User: The target is guanine deaminase from Legionella, an enzyme that converts guanine to xanthine, and the binder is a 63-residue minibinder.

Target sequence: MTNFIKRTIQLATENVKQGGRPFACIITKNNVIVAEGTNQVAQTKDPTAHAEIVAIRTATAKLKTEHLIDCEFFILAHPCPMCLAAMYYCSPLKVTFITTRDEYKKYYEDHRKYFTLDNFYGEFAKSWQERNMPMEHHADPEGIEVYKLWQKMNQSSNPKS

Starting binder: QPPLSRVERILVDLIYAMGMESREDAREFFYWFKDLGFTEEDLREIIRMNADNAPEIAARLDQ

This is the structural model for those sequences.
Amino acid sequence: MTNFIKRTIQLATENVKQGGRPFACIITKNNVIVAEGTNQVAQTKDPTAHAEIVAIRTATAKLKTEHLIDCEFFILAHPCPMCLAAMYYCSPLKVTFITTRDEYKKYYEDHRKYFTLDNFYGEFAKSWQERNMPMEHHADPEGIEVYKLWQKMNQSSNPKS
Amino acid sequence: QPPLSRVERILVDLIYAMGMESREDAREFFYWFKDLGFTEEDLREIIRMNADNAPEIAARLDQ
Repeated sequence: MTNFIKRTIQLATENVKQGGRPFACIITKNNVIVAEGTNQVAQTKDPTAHAEIVAIRTATAKLKTEHLIDCEFFILAHPCPMCLAAMYYCSPLKVTFITTRDEYKKYYEDHRKYFTLDNFYGEFAKSWQERNMPMEHHADPEGIEVYKLWQKMNQSSNPKS
Repeated sequence: QPPLSRVERILVDLIYAMGMESREDAREFFYWFKDLGFTEEDLREIIRMNADNAPEIAARLDQ
């Protein structure tokens, strides 16, 4: 059997040695690695450059598809809410994670203004009115006109099931 | 059909070694990459990413 778990650990280890955060992701299709990612946040200052996001962007660009339906993910840690949502958009066959939040939080912290590693799933599950991050709905009737335009321009190519 | 290049043959052998049930299935998967327009350098990168799982096959890349 192929050793995708070991490769994921190796990628994360190398990233740490180079000053990066301890996260990696590989994406396979038919048991072949087609994309790899490590956490690049420290290197790029892009707060969205989690290993899963980097790997998804590489895979979808190379494979010229937004659908990773026949793909599997191998990730070092149980994903954060951003990465979990990103993987849902890919519709993968399976996601395998190696460490749990309870395990890795003993060694790694990531404090943000509005959530911690202990509570970020709960924070994201709140209604927008109750979130720690202030949000406001500011209605403007011109806003929905963008969606009417989109619908009008796509009527001749309405979704075919 | 035109013959596969050296790199393309290495990738087919690697795909087969990764657990394809037949060499024909491995070749079909390789043609999927080719139909997407993968360059030879893209194929080399795929081989390198999978080298630890098929080290003897991947080593042929350096010959």

Where does the binder sit?

Advisor: Its site centres on the target's strand from V32 to E36, together with K29 to N31 just before it, the edge of the N-terminal helix, and K62 to K64, where another helix ends. Every structure and change in binding here comes from computation, not measurement.

User: The starting binder is our first working design. Its loop residue F38 rests against target K62 and L63, while R44 in helix 3 has no stable contact with the target. What's the binding outcome of F38W+R44T?

Advisor: No meaningful shift is predicted. W38 keeps the same neighbours and adds a hydrogen bond to the backbone of target K62, while T44 stays off the interface. The loop seems to have room for a larger ring, but the mutant is not kept.

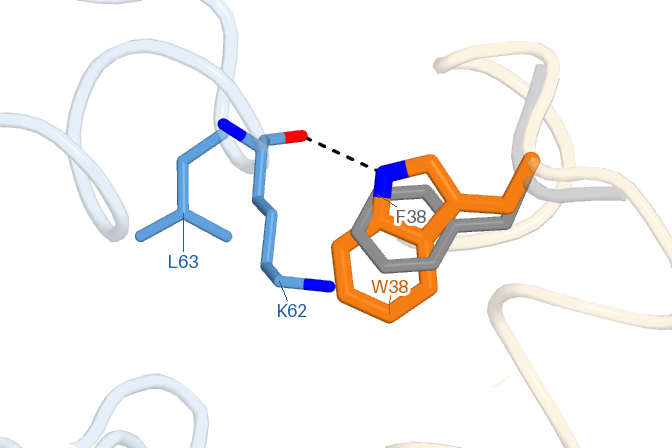
F38W beside target K62 and L63, with the old side chain in gray, the new one in orange and target residues in blue. Here and below, any dashes link polar atoms that lie close in one sampled model; the text follows the consensus of the predictions, so the two can differ.

User: F33 in helix 2 lies against target V34, and N53 in helix 3 grazes target N3 and F4. Characterise the effect of F33Y+N53M on binding.

Advisor: Unfavourable: predicted binding suffers greatly, and the mutant cannot be placed reliably on the target. Burying tyrosine's hydroxyl against a valine could be costly, though N53M may share the blame.

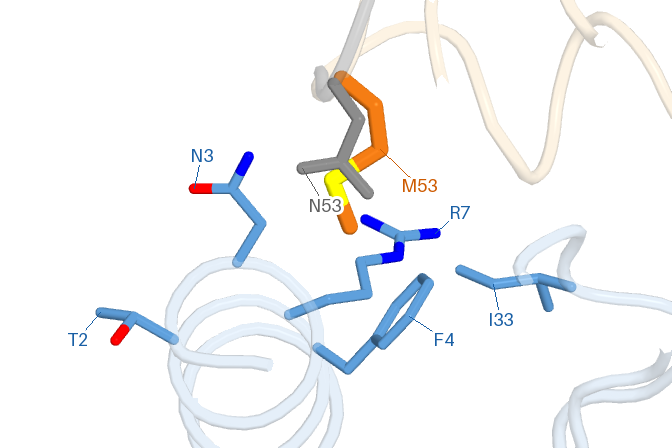
N53M with target T2, N3, F4, R7 and I33.

User: W32 in helix 2 touches target K29 and L63, and N53 again skims target N3 and F4. Does W32D+N53E weaken or strengthen the association?

Advisor: It weakens it in the prediction, leaving no dependable pose to inspect. Aspartate probably cannot cover the nonpolar surface that tryptophan does, but this pair doesn't separate the two mutations.

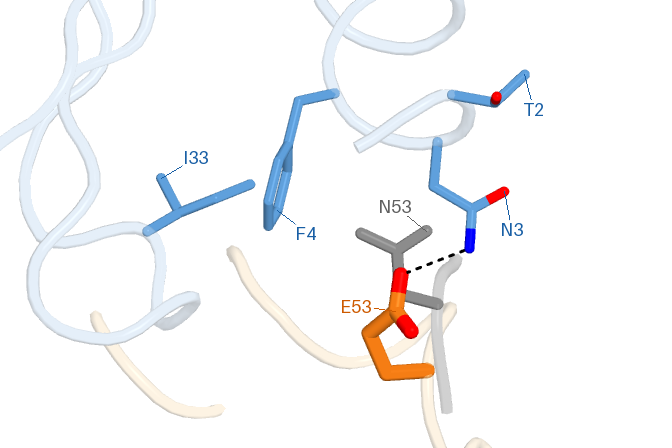
N53E with target T2, N3, F4 and I33.

User: L36 in helix 2 leans on target L63, with a backbone hydrogen bond to target K64. Does L36I improve binding, or is it a liability?

Advisor: It improves predicted binding and joins the working design. I36 makes the same contacts, so they don't explain the gain. Isoleucine branches closer to the backbone and may simply fit this spot better.

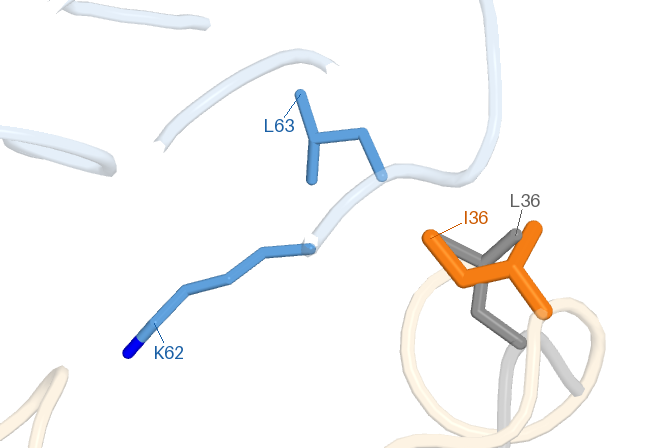
L36I with target K62 and L63.

User: M18 in helix 1 now touches target F4, N31 and V32, and the loop residue M20 meets target N30. True or false: with M18H+M20E, the binder no longer binds as well as the working design.

Advisor: True, it is predicted to bind far less well. H18 only brushes target N31, and E20 has no lasting contact. Flexible, nonpolar methionines seem to cover this patch better than polar replacements, although their separate contributions are unknown.

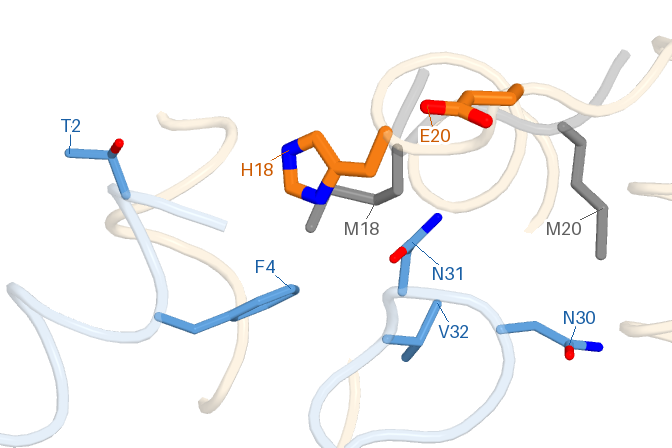
M18H+M20E with target T2, F4, N30, N31 and V32.

User: Binder F30 in helix 2 has no regular partner on the target, and D52 in helix 3 just reaches target R7 and Q10. Explain whether F30L+D52I gains or loses affinity.

Advisor: It gains predicted affinity, and both mutations are carried forward. L30 remains out of contact, while I52 settles against target K6 and R7. Lysine and arginine have hydrocarbon stems beneath their charged tips, which can suit a nonpolar partner. That is a plausible source of the gain, but F30L could also help from within the binder.

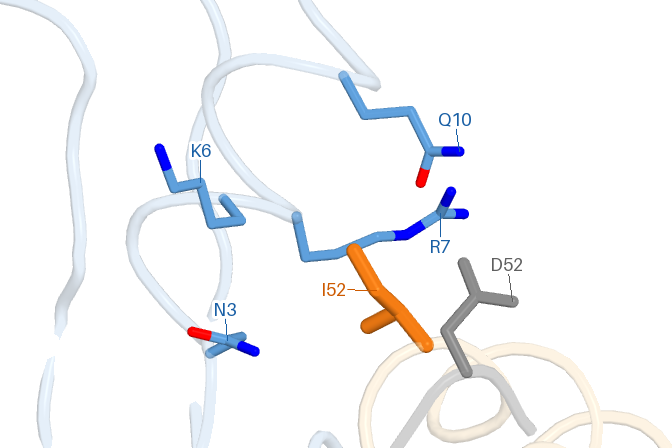
D52I with target N3, K6, R7 and Q10.

User: F33 in helix 2 and I46 in helix 3 both contact target V34. What's the binding outcome of F33W+I46S?

Advisor: A large predicted reduction, with no trustworthy placement on the target. Tryptophan may crowd the valine while serine withdraws nonpolar cover from it, and either could be enough.

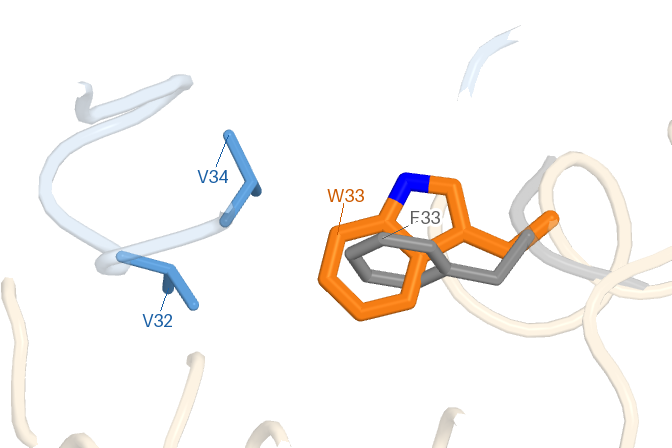
F33W with target V32 and V34, the mutant overlaid on the earlier design's pose.

User: F29 in helix 2 lies across target K29, N30 and V32. Characterise the effect of F29L on binding.

Advisor: Strongly unfavourable in the model. L29 still meets target K29 and N30 but no longer reaches V32. Elsewhere, binder M18 loses target V32 and binder I52 loses target K6. The ring's reach and flat face probably help seat the whole binder, so being hydrophobic appears insufficient here.

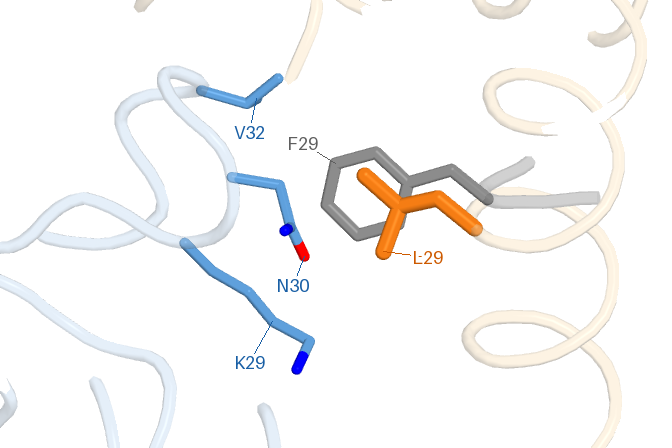
F29L with target K29, N30 and V32.

User: N50 in helix 3 touches target V32 and I33 and hydrogen-bonds to the backbone of I33, while F38 sits against target K62 and L63. Does F38M+N50F weaken or strengthen the association?

Advisor: It is predicted to weaken it severely, and no clear pose emerges. Phenylalanine's side chain cannot hydrogen-bond to the strand and may be too bulky there. Losing the ring at binder position 38 could add to the cost.

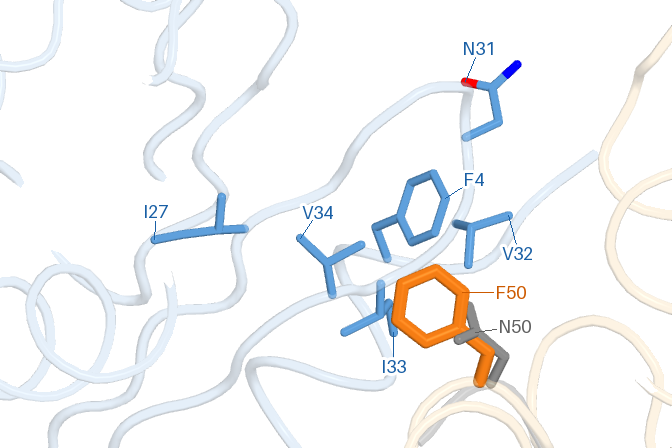
N50F with target F4, I27, N31, V32, I33 and V34, the mutant overlaid on the earlier design's pose.

User: L14 in helix 1 makes glancing contact with target V32, and M20 rests on target N30. Does L14H+M20S improve binding, or is it a liability?

Advisor: It's a major liability for predicted binding. Neither new residue holds on to the target. Binder M18 also loses target F4 and N31, and binder I46 loses target V34. These wider losses suggest that one or both of the original nonpolar residues help position the rest of the interface.

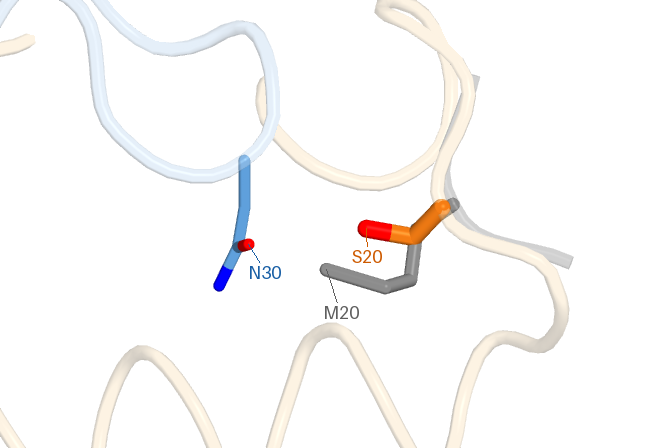
M20S with target N30.

User: Back to binder F33, which presses on target V34. True or false: with F33H, the binder no longer binds as well as the working design.

Advisor: True, computed binding is far poorer, and the pose becomes uncertain. Histidine offers a smaller, more polar ring, probably a poor match for valine. This single mutation shows that the position matters in its own right, consistent with the paired mutants that put tyrosine or tryptophan there.

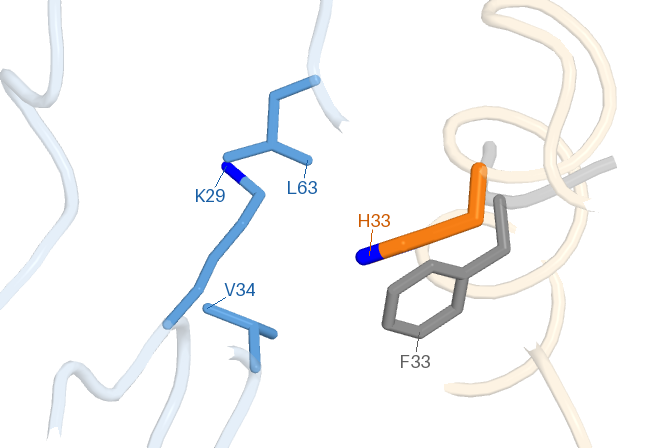
F33H with target K29, V34 and L63.

User: M49 in helix 3 stretches along target I33, V34, A35 and E36, while L14 grazes target V32. Explain whether L14Y+M49Y gains or loses affinity.

Advisor: It loses a great deal of predicted affinity and finds no convincing pose. A rigid ring may be unable to follow the strand as methionine does, though Y14 could also disturb the binder's own packing.

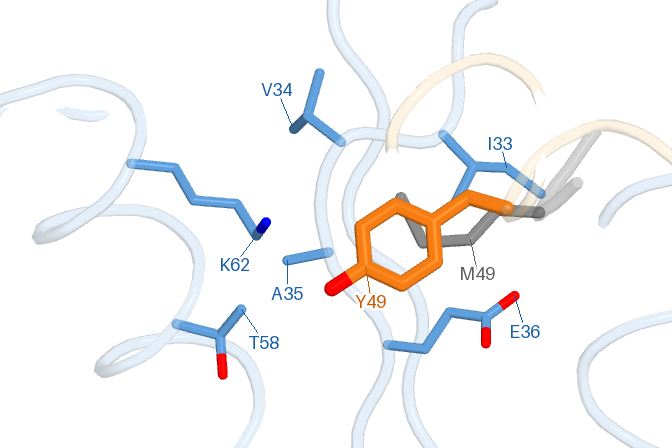
M49Y with target I33, V34, A35, E36, T58 and K62.

User: Binder W32 still spans target K29 and L63. What's the binding outcome of W32D alone?

Advisor: A reduction in predicted binding. D32 makes no persistent target contact, even with that lysine as a possible charge partner. The broad indole ring seems more useful here than a negative charge, and its loss could also account for the W32D+N53E result.

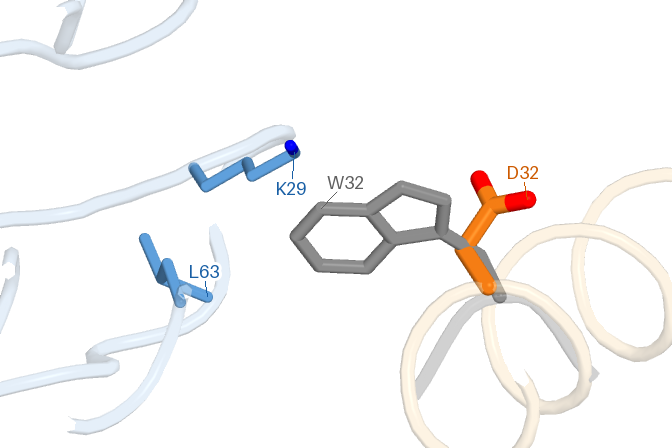
W32D with target K29 and L63.

User: In helix 3, L43 has no stable target contact, while N53 now sits against target T2 and N3 and hydrogen-bonds to the backbone of N3. Characterise the effect of L43F+N53G on binding.

Advisor: Favourable: modelled binding improves, and both mutations enter the working design. The contacts don't explain it, since F43 stays off the target, G53 only skims target N3, and binder I46 loses target V34. Phenylalanine might improve the binder's internal packing, or glycine might let it settle differently, but neither is tested alone.

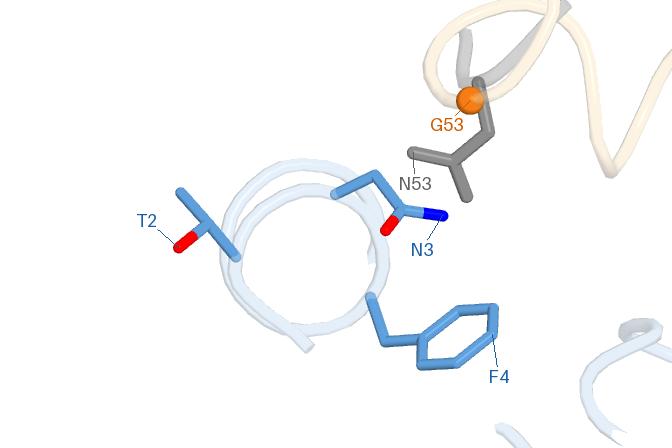
N53G with target T2, N3 and F4.

User: Binder F29 covers target K29, N30 and V32, and F38 meets target K62 and L63. Does F29Y+F38V weaken or strengthen the association?

Advisor: It sharply weakens the predicted association, with no reliable arrangement of the complex. The added hydroxyl may fit poorly at position 29, or valine may be too short to replace the ring at 38.

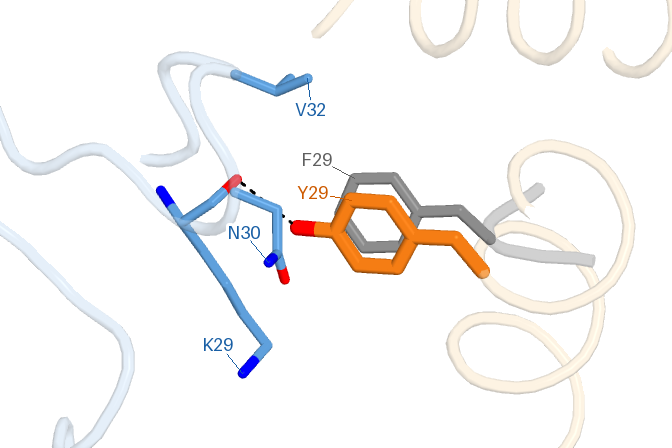
F29Y with target K29, N30 and V32.

User: Binder I36 now contacts just target L63, and G53 lightly touches target N3. Does I36L+G53Q improve binding, or is it a liability?

Advisor: It's a serious liability, according to the prediction. L36 touches target L63 and K64, with a backbone hydrogen bond to K64, and Q53 lies against target N3 and F4. Meanwhile binder M18 loses F4, perhaps displaced by the glutamine. Reversing the earlier helpful L36I may also hurt, and the added contacts evidently don't compensate.

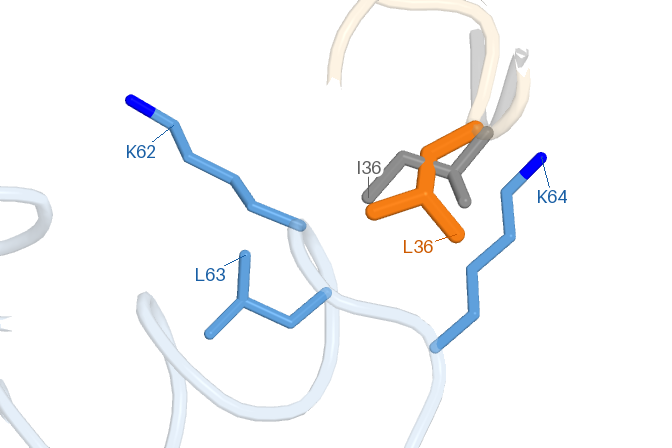
I36L with target K62, L63 and K64.

User: Binder M49 follows target I33 through E36, and N50 meets target V32 and I33, hydrogen-bonding to the latter's backbone. True or false: with M49R+N50V, the binder no longer binds as well as the working design.

Advisor: True, it is expected to bind much less well, and its position on the target is unresolved. Arginine brings charge to a largely nonpolar stretch, and valine has no side-chain group to bond with the backbone. Either could undermine the hold on the strand.

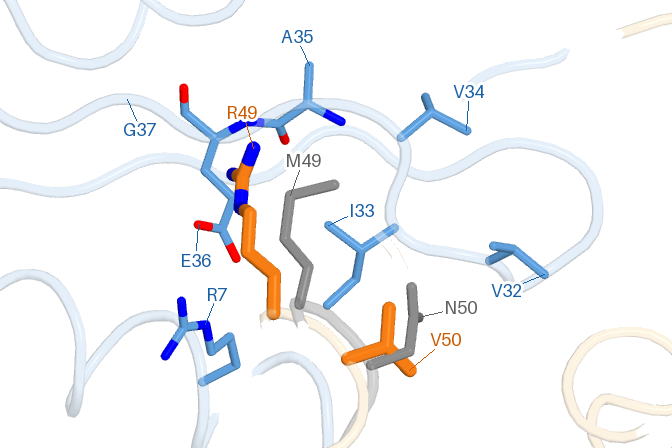
M49R+N50V with target R7 and V32 through G37, the mutant overlaid on the earlier design's pose.

User: Take F38, against target K62 and L63, together with M49, along target I33 through E36. Explain whether F38W+M49L gains or loses affinity.

Advisor: It loses predicted affinity by a wide margin. W38 touches target K62 and hydrogen-bonds to its backbone but leaves L63, and L49 keeps only target I33 and E36. Binder I46 regains target V34, but D42 loses its salt bridge to target K62 and I52 loses target N3. Because F38W is tolerated alongside R44T in an earlier design, the shorter, branched leucine is the likelier cause, though it isn't isolated.

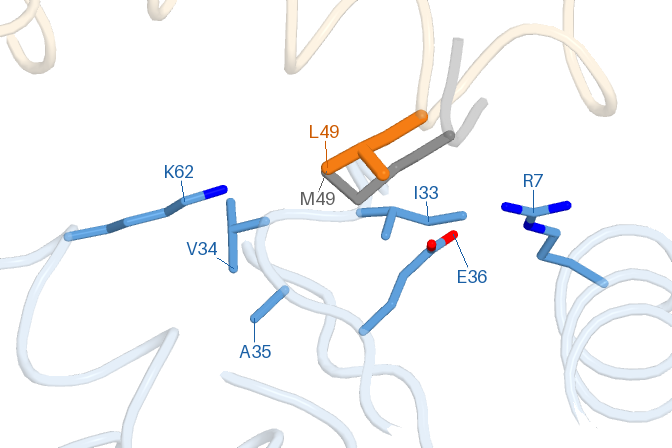
M49L with target R7, I33, V34, A35, E36 and K62.

User: Which design comes out best overall?

Advisor: The working design carrying F30L+L36I+L43F+D52I+N53G. It is predicted to bind far better than the starting binder, and its interface is modelled with confidence.

Final sequence: QPPLSRVERILVDLIYAMGMESREDAREFLYWFKDIGFTEEDFREIIRMNAIGAPEIAARLDQ

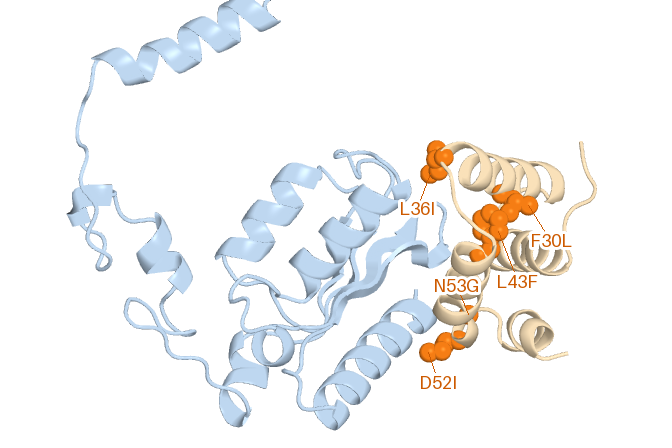
The whole final complex, with the target in pale blue, the binder in pale orange and side chains that differ from the start as orange spheres.

User: What does this target want from a binder?

Advisor: The predictions favour closely fitted nonpolar cover over the target's strand, with a polar anchor to its backbone. On the binder, that means phenylalanine at 29 reaching target V32, phenylalanine at 33 against target V34, a flexible methionine at 49 along the strand, and asparagine at 50 hydrogen-bonding to target I33. The two phenylalanines are supported by single mutations, and positions 49 and 50 only by pairs.

Around target L63, the predictions favour tryptophan at 32, isoleucine at 36 and an aromatic ring at 38, while binder D42 and E45 form salt bridges with target K62. Binder M18 covers target F4 and V32, M20 meets target N30, and the nonpolar I52 lies against target N3, K6 and R7. Glycine at 53 is favoured together with F43, and I52 together with L30.

They argue against shrinking F29 to leucine, putting polar residues at 32 or 33, and, less certainly, making 14, 18 and 20 polar or replacing M49 and N50. Side-chain shape appears to matter as much as hydrophobicity, and an extra contact or hydrogen bond is no guarantee of better predicted binding.